# Side-chain swaps in a minibinder against a Streptomyces anti-sigma factor antagonist

The target is an anti-sigma factor antagonist from Streptomyces: MNDIPREDRPNHLSVEPRVVDGVLVVAVEGEIDHDVKDVLSQALLFDDRAPAPPRIVADLSGVSFMDSSGVNVFVTAHRRVSGAQGWLRIAGAQESVVRLLRLVGIDEIISCHATVQEALNA

The starting minibinder is: RRRRFRRRFSRREVRRIRRVARRYVRWLAEGGEPEEFPFTPDEFDEPPTPEFMADLLQAAIEHQ

In silico complex, binder last:
């Protein structure tokens, strides 16, 4: 019976994957920084053994903050998915995140959509 | 500690940092390796290690 505080386990990012019509939709909530970059990276992995090209939507509607760690994660994920003949799309990014993506040119390589439904239909 | 990118930059410096960051992002997206990113010699006098490029990307977004 130990009620130890969780100071050594950051819980400021959660990811929830789901499949919608063959597309992996990863709902991301919280703050994306270096402490949680591996959690995000892992959530955007796909099964290399699957015969179909990966199709991934990153739903960022719950993301309140992102730093350069997030930029690196998304570029790396896009590269892997494209190399497997698939696609990665971003949905629902809040205004501060959209501005960041535009500043570093992510919006020119990964399509950004206002909603998950729009990303699914693109 | 990211001392080389922590100071306040002039508008000209910020524009340069952002220009390099956009080139780097496109380089990675097209299959380039971080260590092979082609700097011009005048842009920075450090090799493009993953750590340096992460610091550069952070500087690009912090000076909005």
């Amino acid at each position: 019976m130990n009620d130890i505080p969780r100071e050594d386990r950051p819980n400021h990012l959660s990811v929830e994957p789901r499949v919608v019509d063959g597309v992996l939709v990863v709902a991301v909530e919280g703050e994306i920084d270096h402490d949680v970059k591996d959690v995000l990276s892992q959530a955007l992995l796909f099964d290399d053994r699957a015969p179909a090209p990966p199709r991934i939507v990153a739903d960022l509607s719950g993301v309140s903050f992102m730093d350069s760690s997030g930029v690196n994660v998304f570029v790396t994920a896009h590269r892997r998915v494209s190399g497997a003949q698939g696609w990665l799309r971003i949905a629902g990014a809040q205004e501060s995140v959209v501005r960041l993506l535009r500043l570093v040119g992510i919006d020119e390589i990964i399509s950004c959509h206002a909603t998950v439904q729009e990303a699914l239909n693109a | 500690r990211r001392r080389r990118f922590r100071r306040r930059f002039s508008r000209r410096e910020v524009r340069r940092i952002r220009r390099v960051a956009r080139r780097y992002v496109r380089w990675l997206a097209e299959g380039g390796e971080p260590e092979e990113f082609p700097f011009t010699p005048d842009e920075f006098d450090e090799p493009p290690t993953p750590e340096f490029m992460a610091d550069l990307l952070q500087a690009a977004i912090e000076h909005q």

All structures and effects on binding described here are computed predictions, with none measured in a laboratory.

## R to K at position 18, V to K at 25, L to V at 28, Q to S at 58

The predicted call on these swaps: far worse than the starting design, our first reference. In that design, binder R18 rests against target L103, V25 against target V104 and I106, and L28 against target V75, while Q58 hydrogen-bonds to target S68. The variant cannot be placed reliably, so its contacts are unknown. Putting lysine's charge among nonpolar side chains at position 25 is a plausible cost, but any of the swaps could contribute.

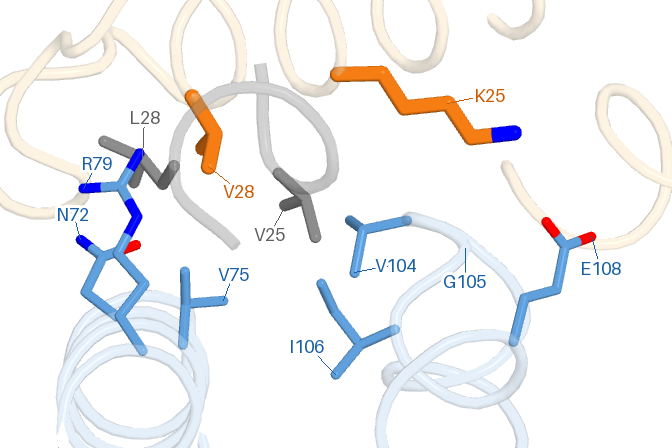
V to K at 25 and L to V at 28, with old side chains gray, new ones orange, and target residues, including V75, V104 and I106, blue. Here and below, any dashes link polar atoms that lie close in one sampled model; the description keeps to bonds found in a majority of the models.

## F to L at position 39

This swap is worth a look, because it improves predicted binding. Position 39 lies in a binder loop, and neither side chain keeps a steady hold on the target, so contacts do not explain the gain. The variant becomes the reference.

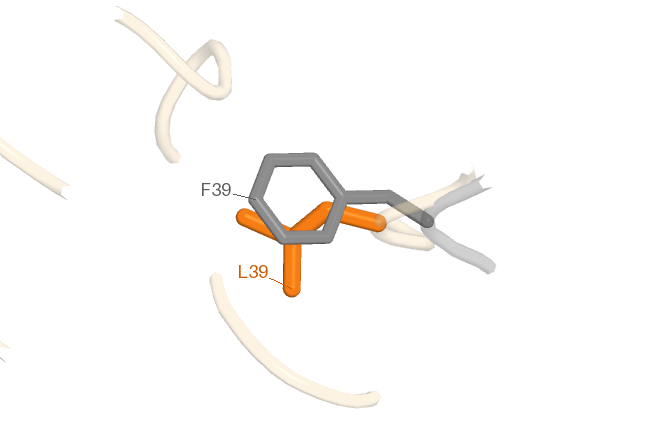
F to L at 39, with no target residue near enough to draw.

## R to Q at position 18

The computed verdict on this variant: detrimental. R18, in the binder's first helix, lies against target L103, whereas glutamine only grazes it. Binder I61 also loses its contact with target D67. Arginine has a long hydrocarbon stem beneath its charged tip, which may cover a leucine better than the shorter glutamine can. The reference stands.

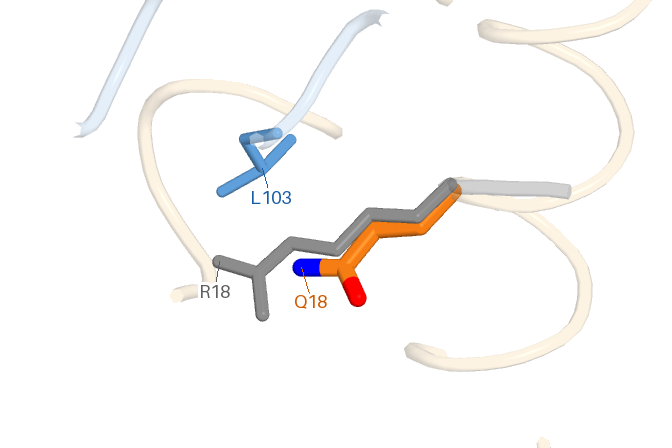
R to Q at 18, beside target L103.

## R to M at position 1

So, this variant versus the reference: they are predicted to bind about equally. Neither residue at the binder's tip makes a lasting target contact, which fits the outcome, although binder V25 does lose its packing against target V104. The swap is not kept.

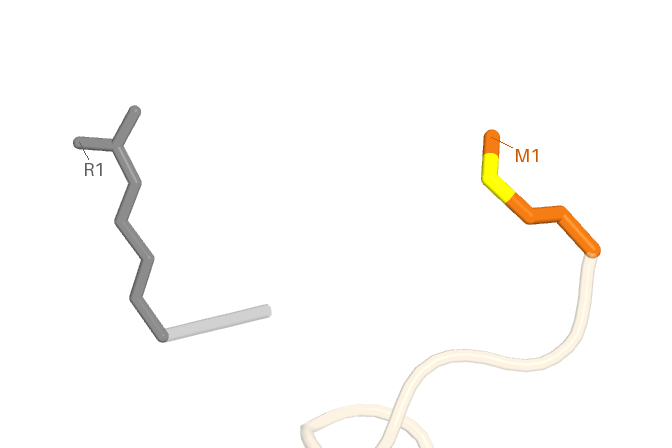
R to M at 1, with the old binder overlaid on the new pose and no target residue in drawing range.

## R to V at positions 18 and 22, L to Y at 28, Q to N at 58

Our comment on these swaps: they seem to hurt predicted binding badly. Binder V18 and V22 still touch target L103 and V104 respectively, but position 22 loses a hydrogen bond to the target's L103 backbone and its contact with G105. Binder Y28 adds a hydrogen bond to target T76, and N58 retains hydrogen bonding to target S68. Losing the long, charged arginines may outweigh what tyrosine adds. The reference is unchanged.

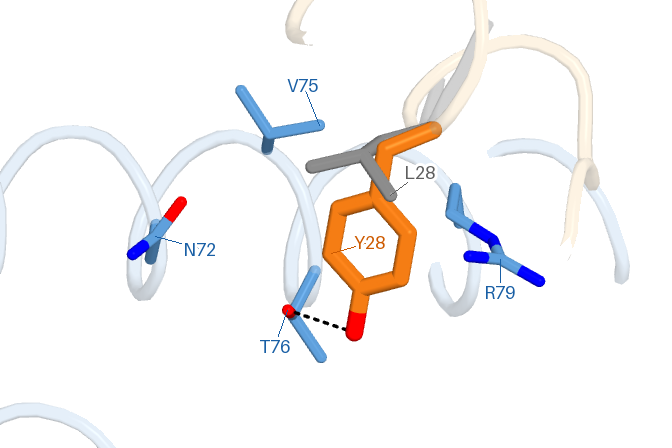
L to Y at 28, with target N72, V75, T76 and R79.

## R to K at position 26, G to D at 31, G to W at 32, L to Y at 57

The model's output for this set: severely impaired binding. In the reference, binder R26 forms a salt bridge with target E108, the loop glycines sit by target R79, and binder L57 brushes target S68, N72 and V104. No dependable pose emerges for the variant. Glycine permits backbone shapes that other residues resist, and tyrosine may crowd the interface, but both explanations are conjecture. None of the swaps is kept.

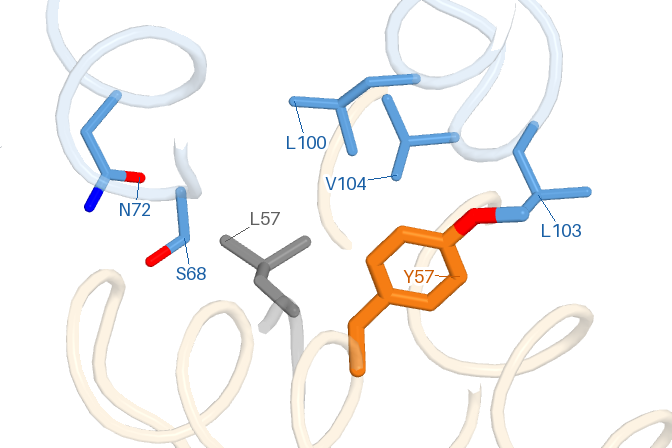
L to Y at 57, with target S68, N72, L100, L103 and V104.

## A to E at position 54, I to D at 61

The computed call on this pair: far worse. Both sit in the binder's second helix. I61 nestles against target D67, S68 and L100, while its replacement puts a negative charge against target L100 and L103. Binder E54 makes only glancing contacts, and Q58 stops hydrogen-bonding to target S68. Stripping water from aspartate beside leucines is a likely penalty. The reference stays.

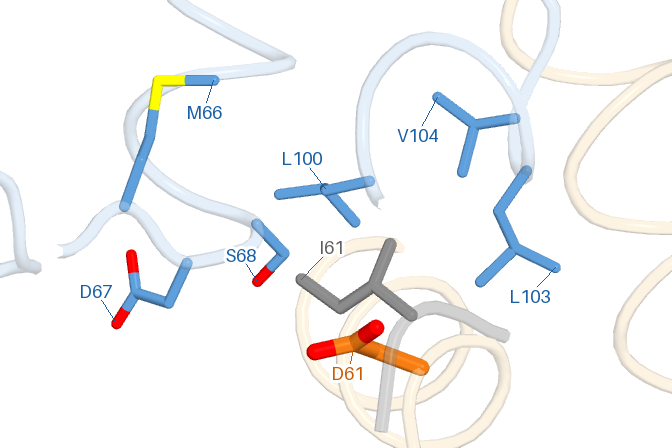
I to D at 61, with target residues including D67, S68, L100 and L103.

## F to L at position 9, A to E at 54

This pair merits a look, because it strengthens modelled binding. Binder A54 hardly reaches target S68, but the longer, polar E54 hydrogen-bonds to target S68 and N72. Loop position 9 has no steady target contact either way, and binder G32 loses its backbone bond to target R79.

The new hydrogen bonds may explain the gain, though neither swap is tested alone. Since E54 also appears in the previous variant, suspicion there falls more heavily on D61. Both L9 and E54 enter the reference.

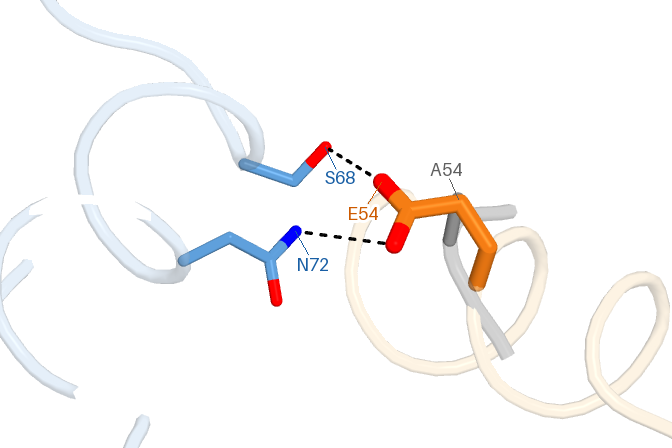
A to E at 54, with target S68 and N72.

## R to Y at position 4, F to V at 37, T to S at 49, L to V at 56

The predicted verdict on this variant: beneficial. Position 56 is in the second helix and the rest are in loops, all without steady target contact before or after. Elsewhere, binder I61 gains packing against target V104, while Q58 lets go of target S68. The helix may settle differently, but the contacts single out no swap. All four are carried forward.

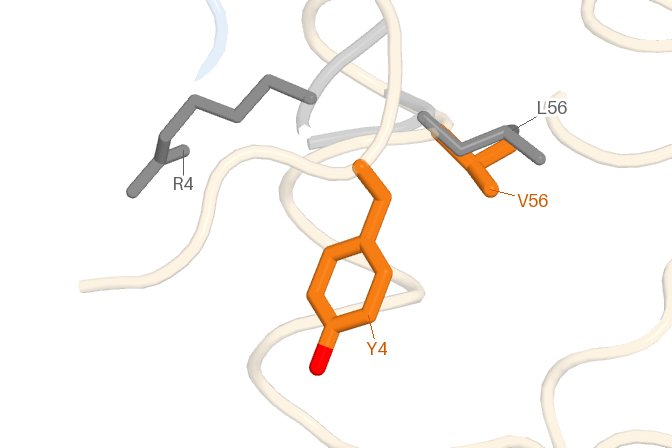
R to Y at 4 and L to V at 56, with no target residue close enough to show.

## R to G at position 6, S to T at 10, E to Q at 54, V to L at 56

So, against the new reference, this variant is predicted to bind much more weakly. Of these positions only 54 meets the target, and glutamine merely skims target S68 and N72, where glutamate forms hydrogen bonds. Binder V25 and L57 also lose packing against target I106 and V71 respectively. A charged carboxylate may be the better hydrogen-bond acceptor here, though the other swaps could act indirectly. The variant is dropped.

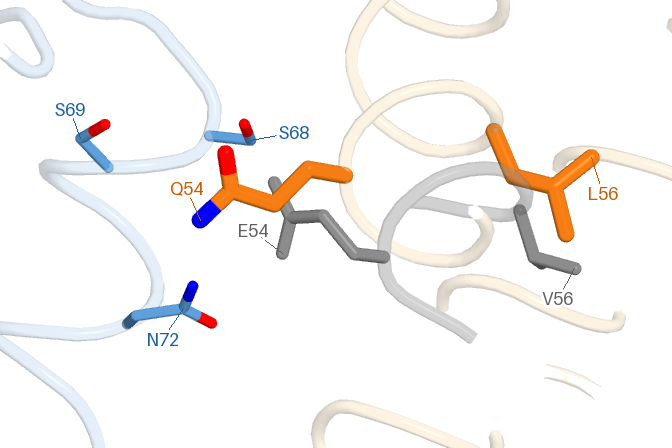
E to Q at 54 and V to L at 56, with target S68, S69 and N72.

## E to D at position 33, D to E at 42, S to T at 49, E to D at 54

The note on this set: it seems to hurt modelled binding. The three loop positions make no lasting target contact. Binder D54 keeps the charge and the bond to target N72 but loses the one to S68, perhaps because it is one carbon shorter. Binder R22 also loses its salt bridge to target E108, and new backbone bonds to target R79 apparently do not compensate. The reference holds.

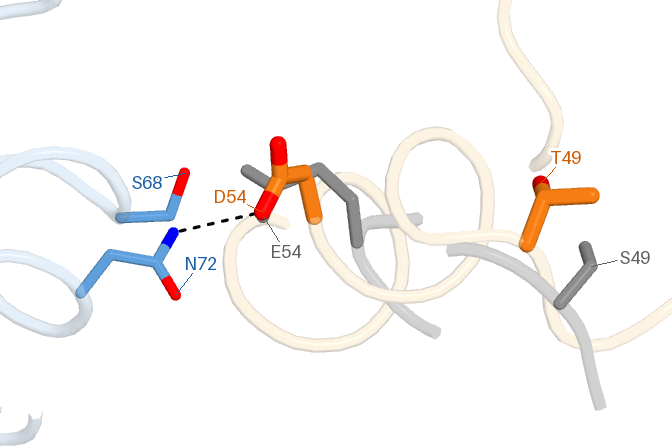
E to D at 54 and S to T at 49, with target S68 and N72.

## R to L at position 18, Q to R at 64

The model returns impaired binding for this pair. Binder L18 still touches target L103 and removes a positive charge near target R99. At the binder's end, however, Q64 hydrogen-bonds to that same R99, and arginine replaces the bond with a like-charge encounter. That repulsion may contribute, as may the loss of R18. Neither swap is retained.

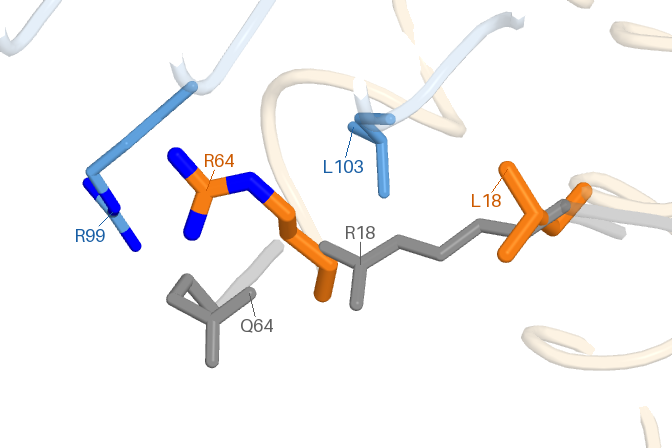
Q to R at 64 and R to L at 18, with target R99 and L103.

## R to I at position 22, Q to Y at 64

The predicted call here: far worse. In the reference, binder R22 lays its stem along target V104 and G105, hydrogen-bonds to the target's R102 backbone and pairs with E108. Isoleucine keeps only the V104 contact. Binder Y64 leaves target R99 for L103. Both swaps give up polar interactions, so either could be costly. The reference remains.

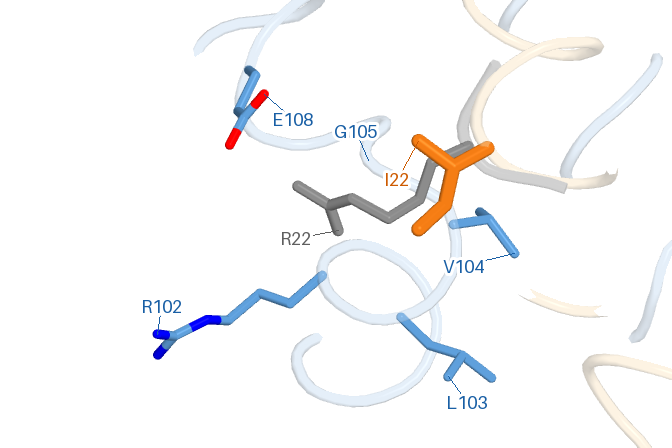
R to I at 22, with target R102, L103, V104, G105 and E108.

## R to K at position 22, Q to S at 64

This pair is worth a look, because it leaves predicted binding about where it is. Binder K22 loses the bond to target R102 but keeps the packing and the salt bridge to target E108. Binder S64 gives up the bond to target R99. This suggests that both hydrogen bonds are dispensable when position 22 stays long and positive. The reference keeps R22 and Q64.

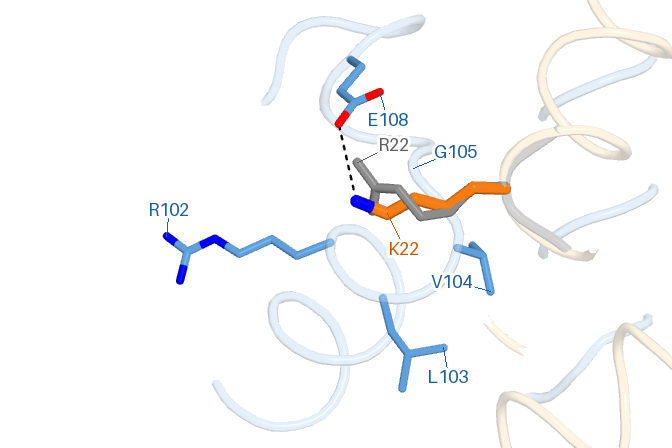
R to K at 22, with target R102, L103, V104, G105 and E108.

## R to K at position 18, A to S at 21, R to M at 26, E to R at 54

The modelled verdict on this variant: strongly detrimental. Neutral binder M26 cannot form the salt bridge to target E108, and binder R54 loses the hydrogen bonds to target S68 and N72. The pose shifts, bringing binder Y4 against target F65. Losing polar anchors on both helices may let the binder slide, though no swap is isolated. The reference stands.

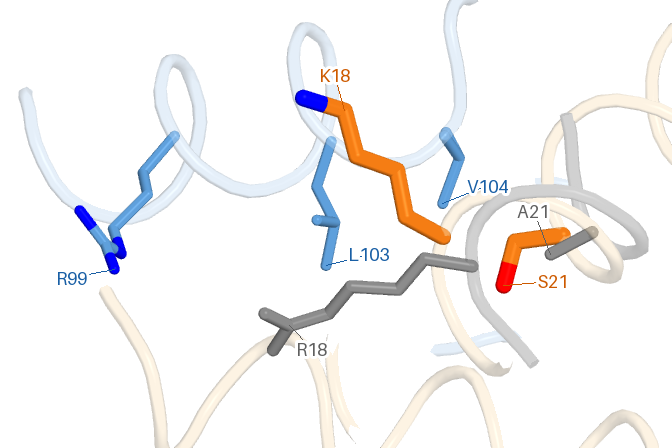
R to K at 18 and A to S at 21, with target R99, L103 and V104.

## R to L at position 22

So, the L22 variant versus the reference: it is expected to bind more weakly. Leucine retains contact with target V104 but loses G105, the R102 backbone bond and the E108 salt bridge. Binder E54 also loses its bond to target N72. Read beside the lysine variant, this single swap suggests that position 22 needs charge and reach as well as nonpolar surface. R22 stays.

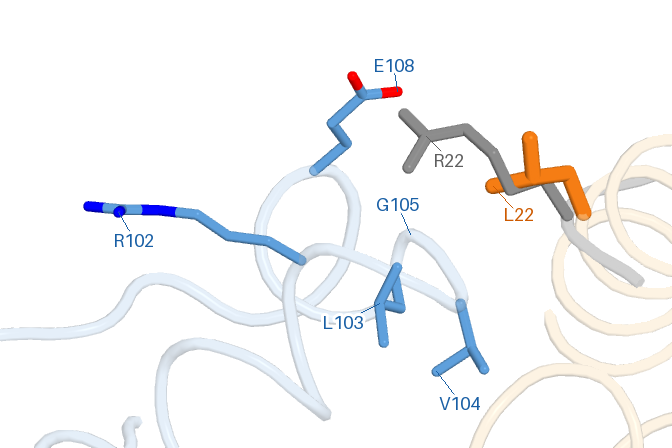
R to L at 22, with target R102, L103, V104, G105 and E108.

## R to N at position 22, V to I at 25, E to S at 54, Q to D at 64

Our comment on this combination: it seems to hurt computed binding greatly. The pose is too uncertain to read contacts from. The swaps remove a positive partner of target E108, enlarge the side chain facing target V104 and I106, and shorten the one that reaches target S68 and N72. They also replace the glutamine bonded to target R99. Any of these could matter, and none is kept.

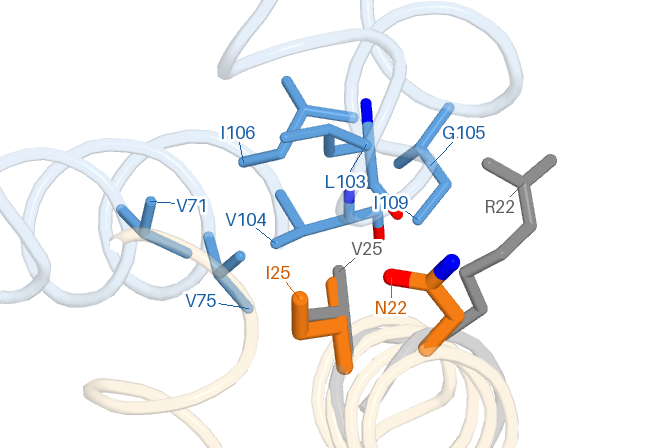
V to I at 25 and R to N at 22, overlaid on the earlier design's pose, with target residues including V104, G105 and I106.

## L to Q at position 57

The model's output for this swap: greatly impaired binding. Binder L57 sits against target S68, V71 and V104. With glutamine the pose shifts, and position 57 meets target F65 and D67 instead. Binder A29 loses target I109, and binder E54 loses its bond to target S68. A polar amide probably suits the space between two valines poorly. L57 stays.

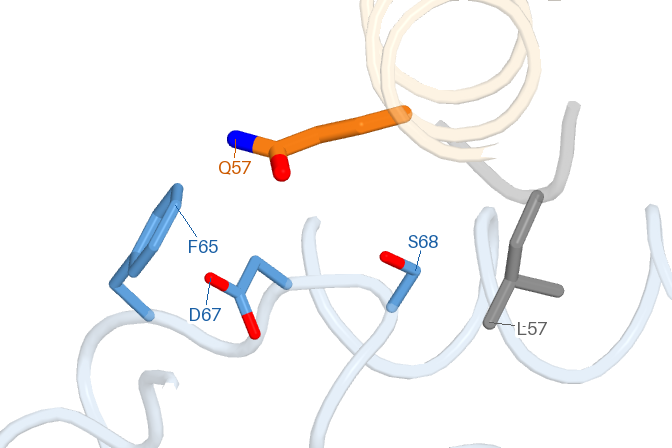
L to Q at 57, with the old binder overlaid on the new pose and target F65, D67 and S68 drawn.

## The final design

The best design is the variant that introduces Y4, V37, S49 and V56 on top of L39, L9 and E54. It is predicted to bind far better than the start, and its interface is modelled with confidence.

Its sequence is: RRRYFRRRLSRREVRRIRRVARRYVRWLAEGGEPEEVPLTPDEFDEPPSPEFMEDVLQAAIEHQ

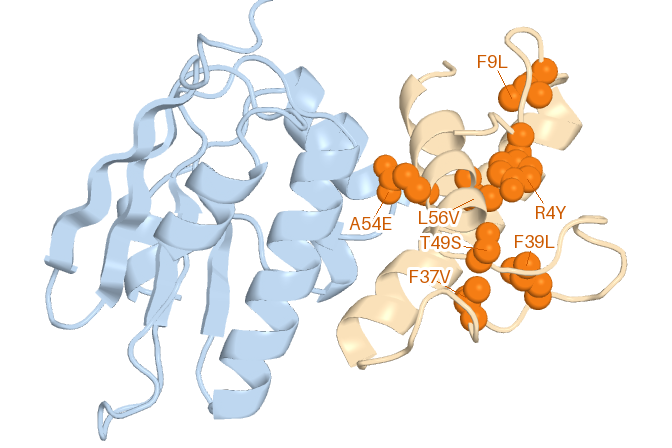
The final complex, with the target pale blue, the binder pale orange and side chains that differ from the start as orange spheres.

## What this target wants from a binder

The predictions favor a nonpolar center. Binder L57 and I61 together cover target V71, L100 and V104, while binder V25, L28 and A29 cover target V75, V104, I106 and I109. Among these binder residues, only L57 is tested alone.

Around that center, they favor long, charged side chains: arginine or perhaps lysine at 22 for target E108, arginine at 18 along target L103, and glutamate at 54 for target S68 and N72. Binder R26 also pairs with target E108, though its support, like that of E54, comes from grouped swaps. The hydrogen bonds of binder Q58 and Q64 appear more expendable, and swaps without direct contact can help for reasons that remain unclear.

The predictions argue against polar or charged residues in the center, uncharged residues at 22, shortening or neutralizing E54 or reversing its charge, and, more tentatively, placing a positive residue at 64 beside target R99.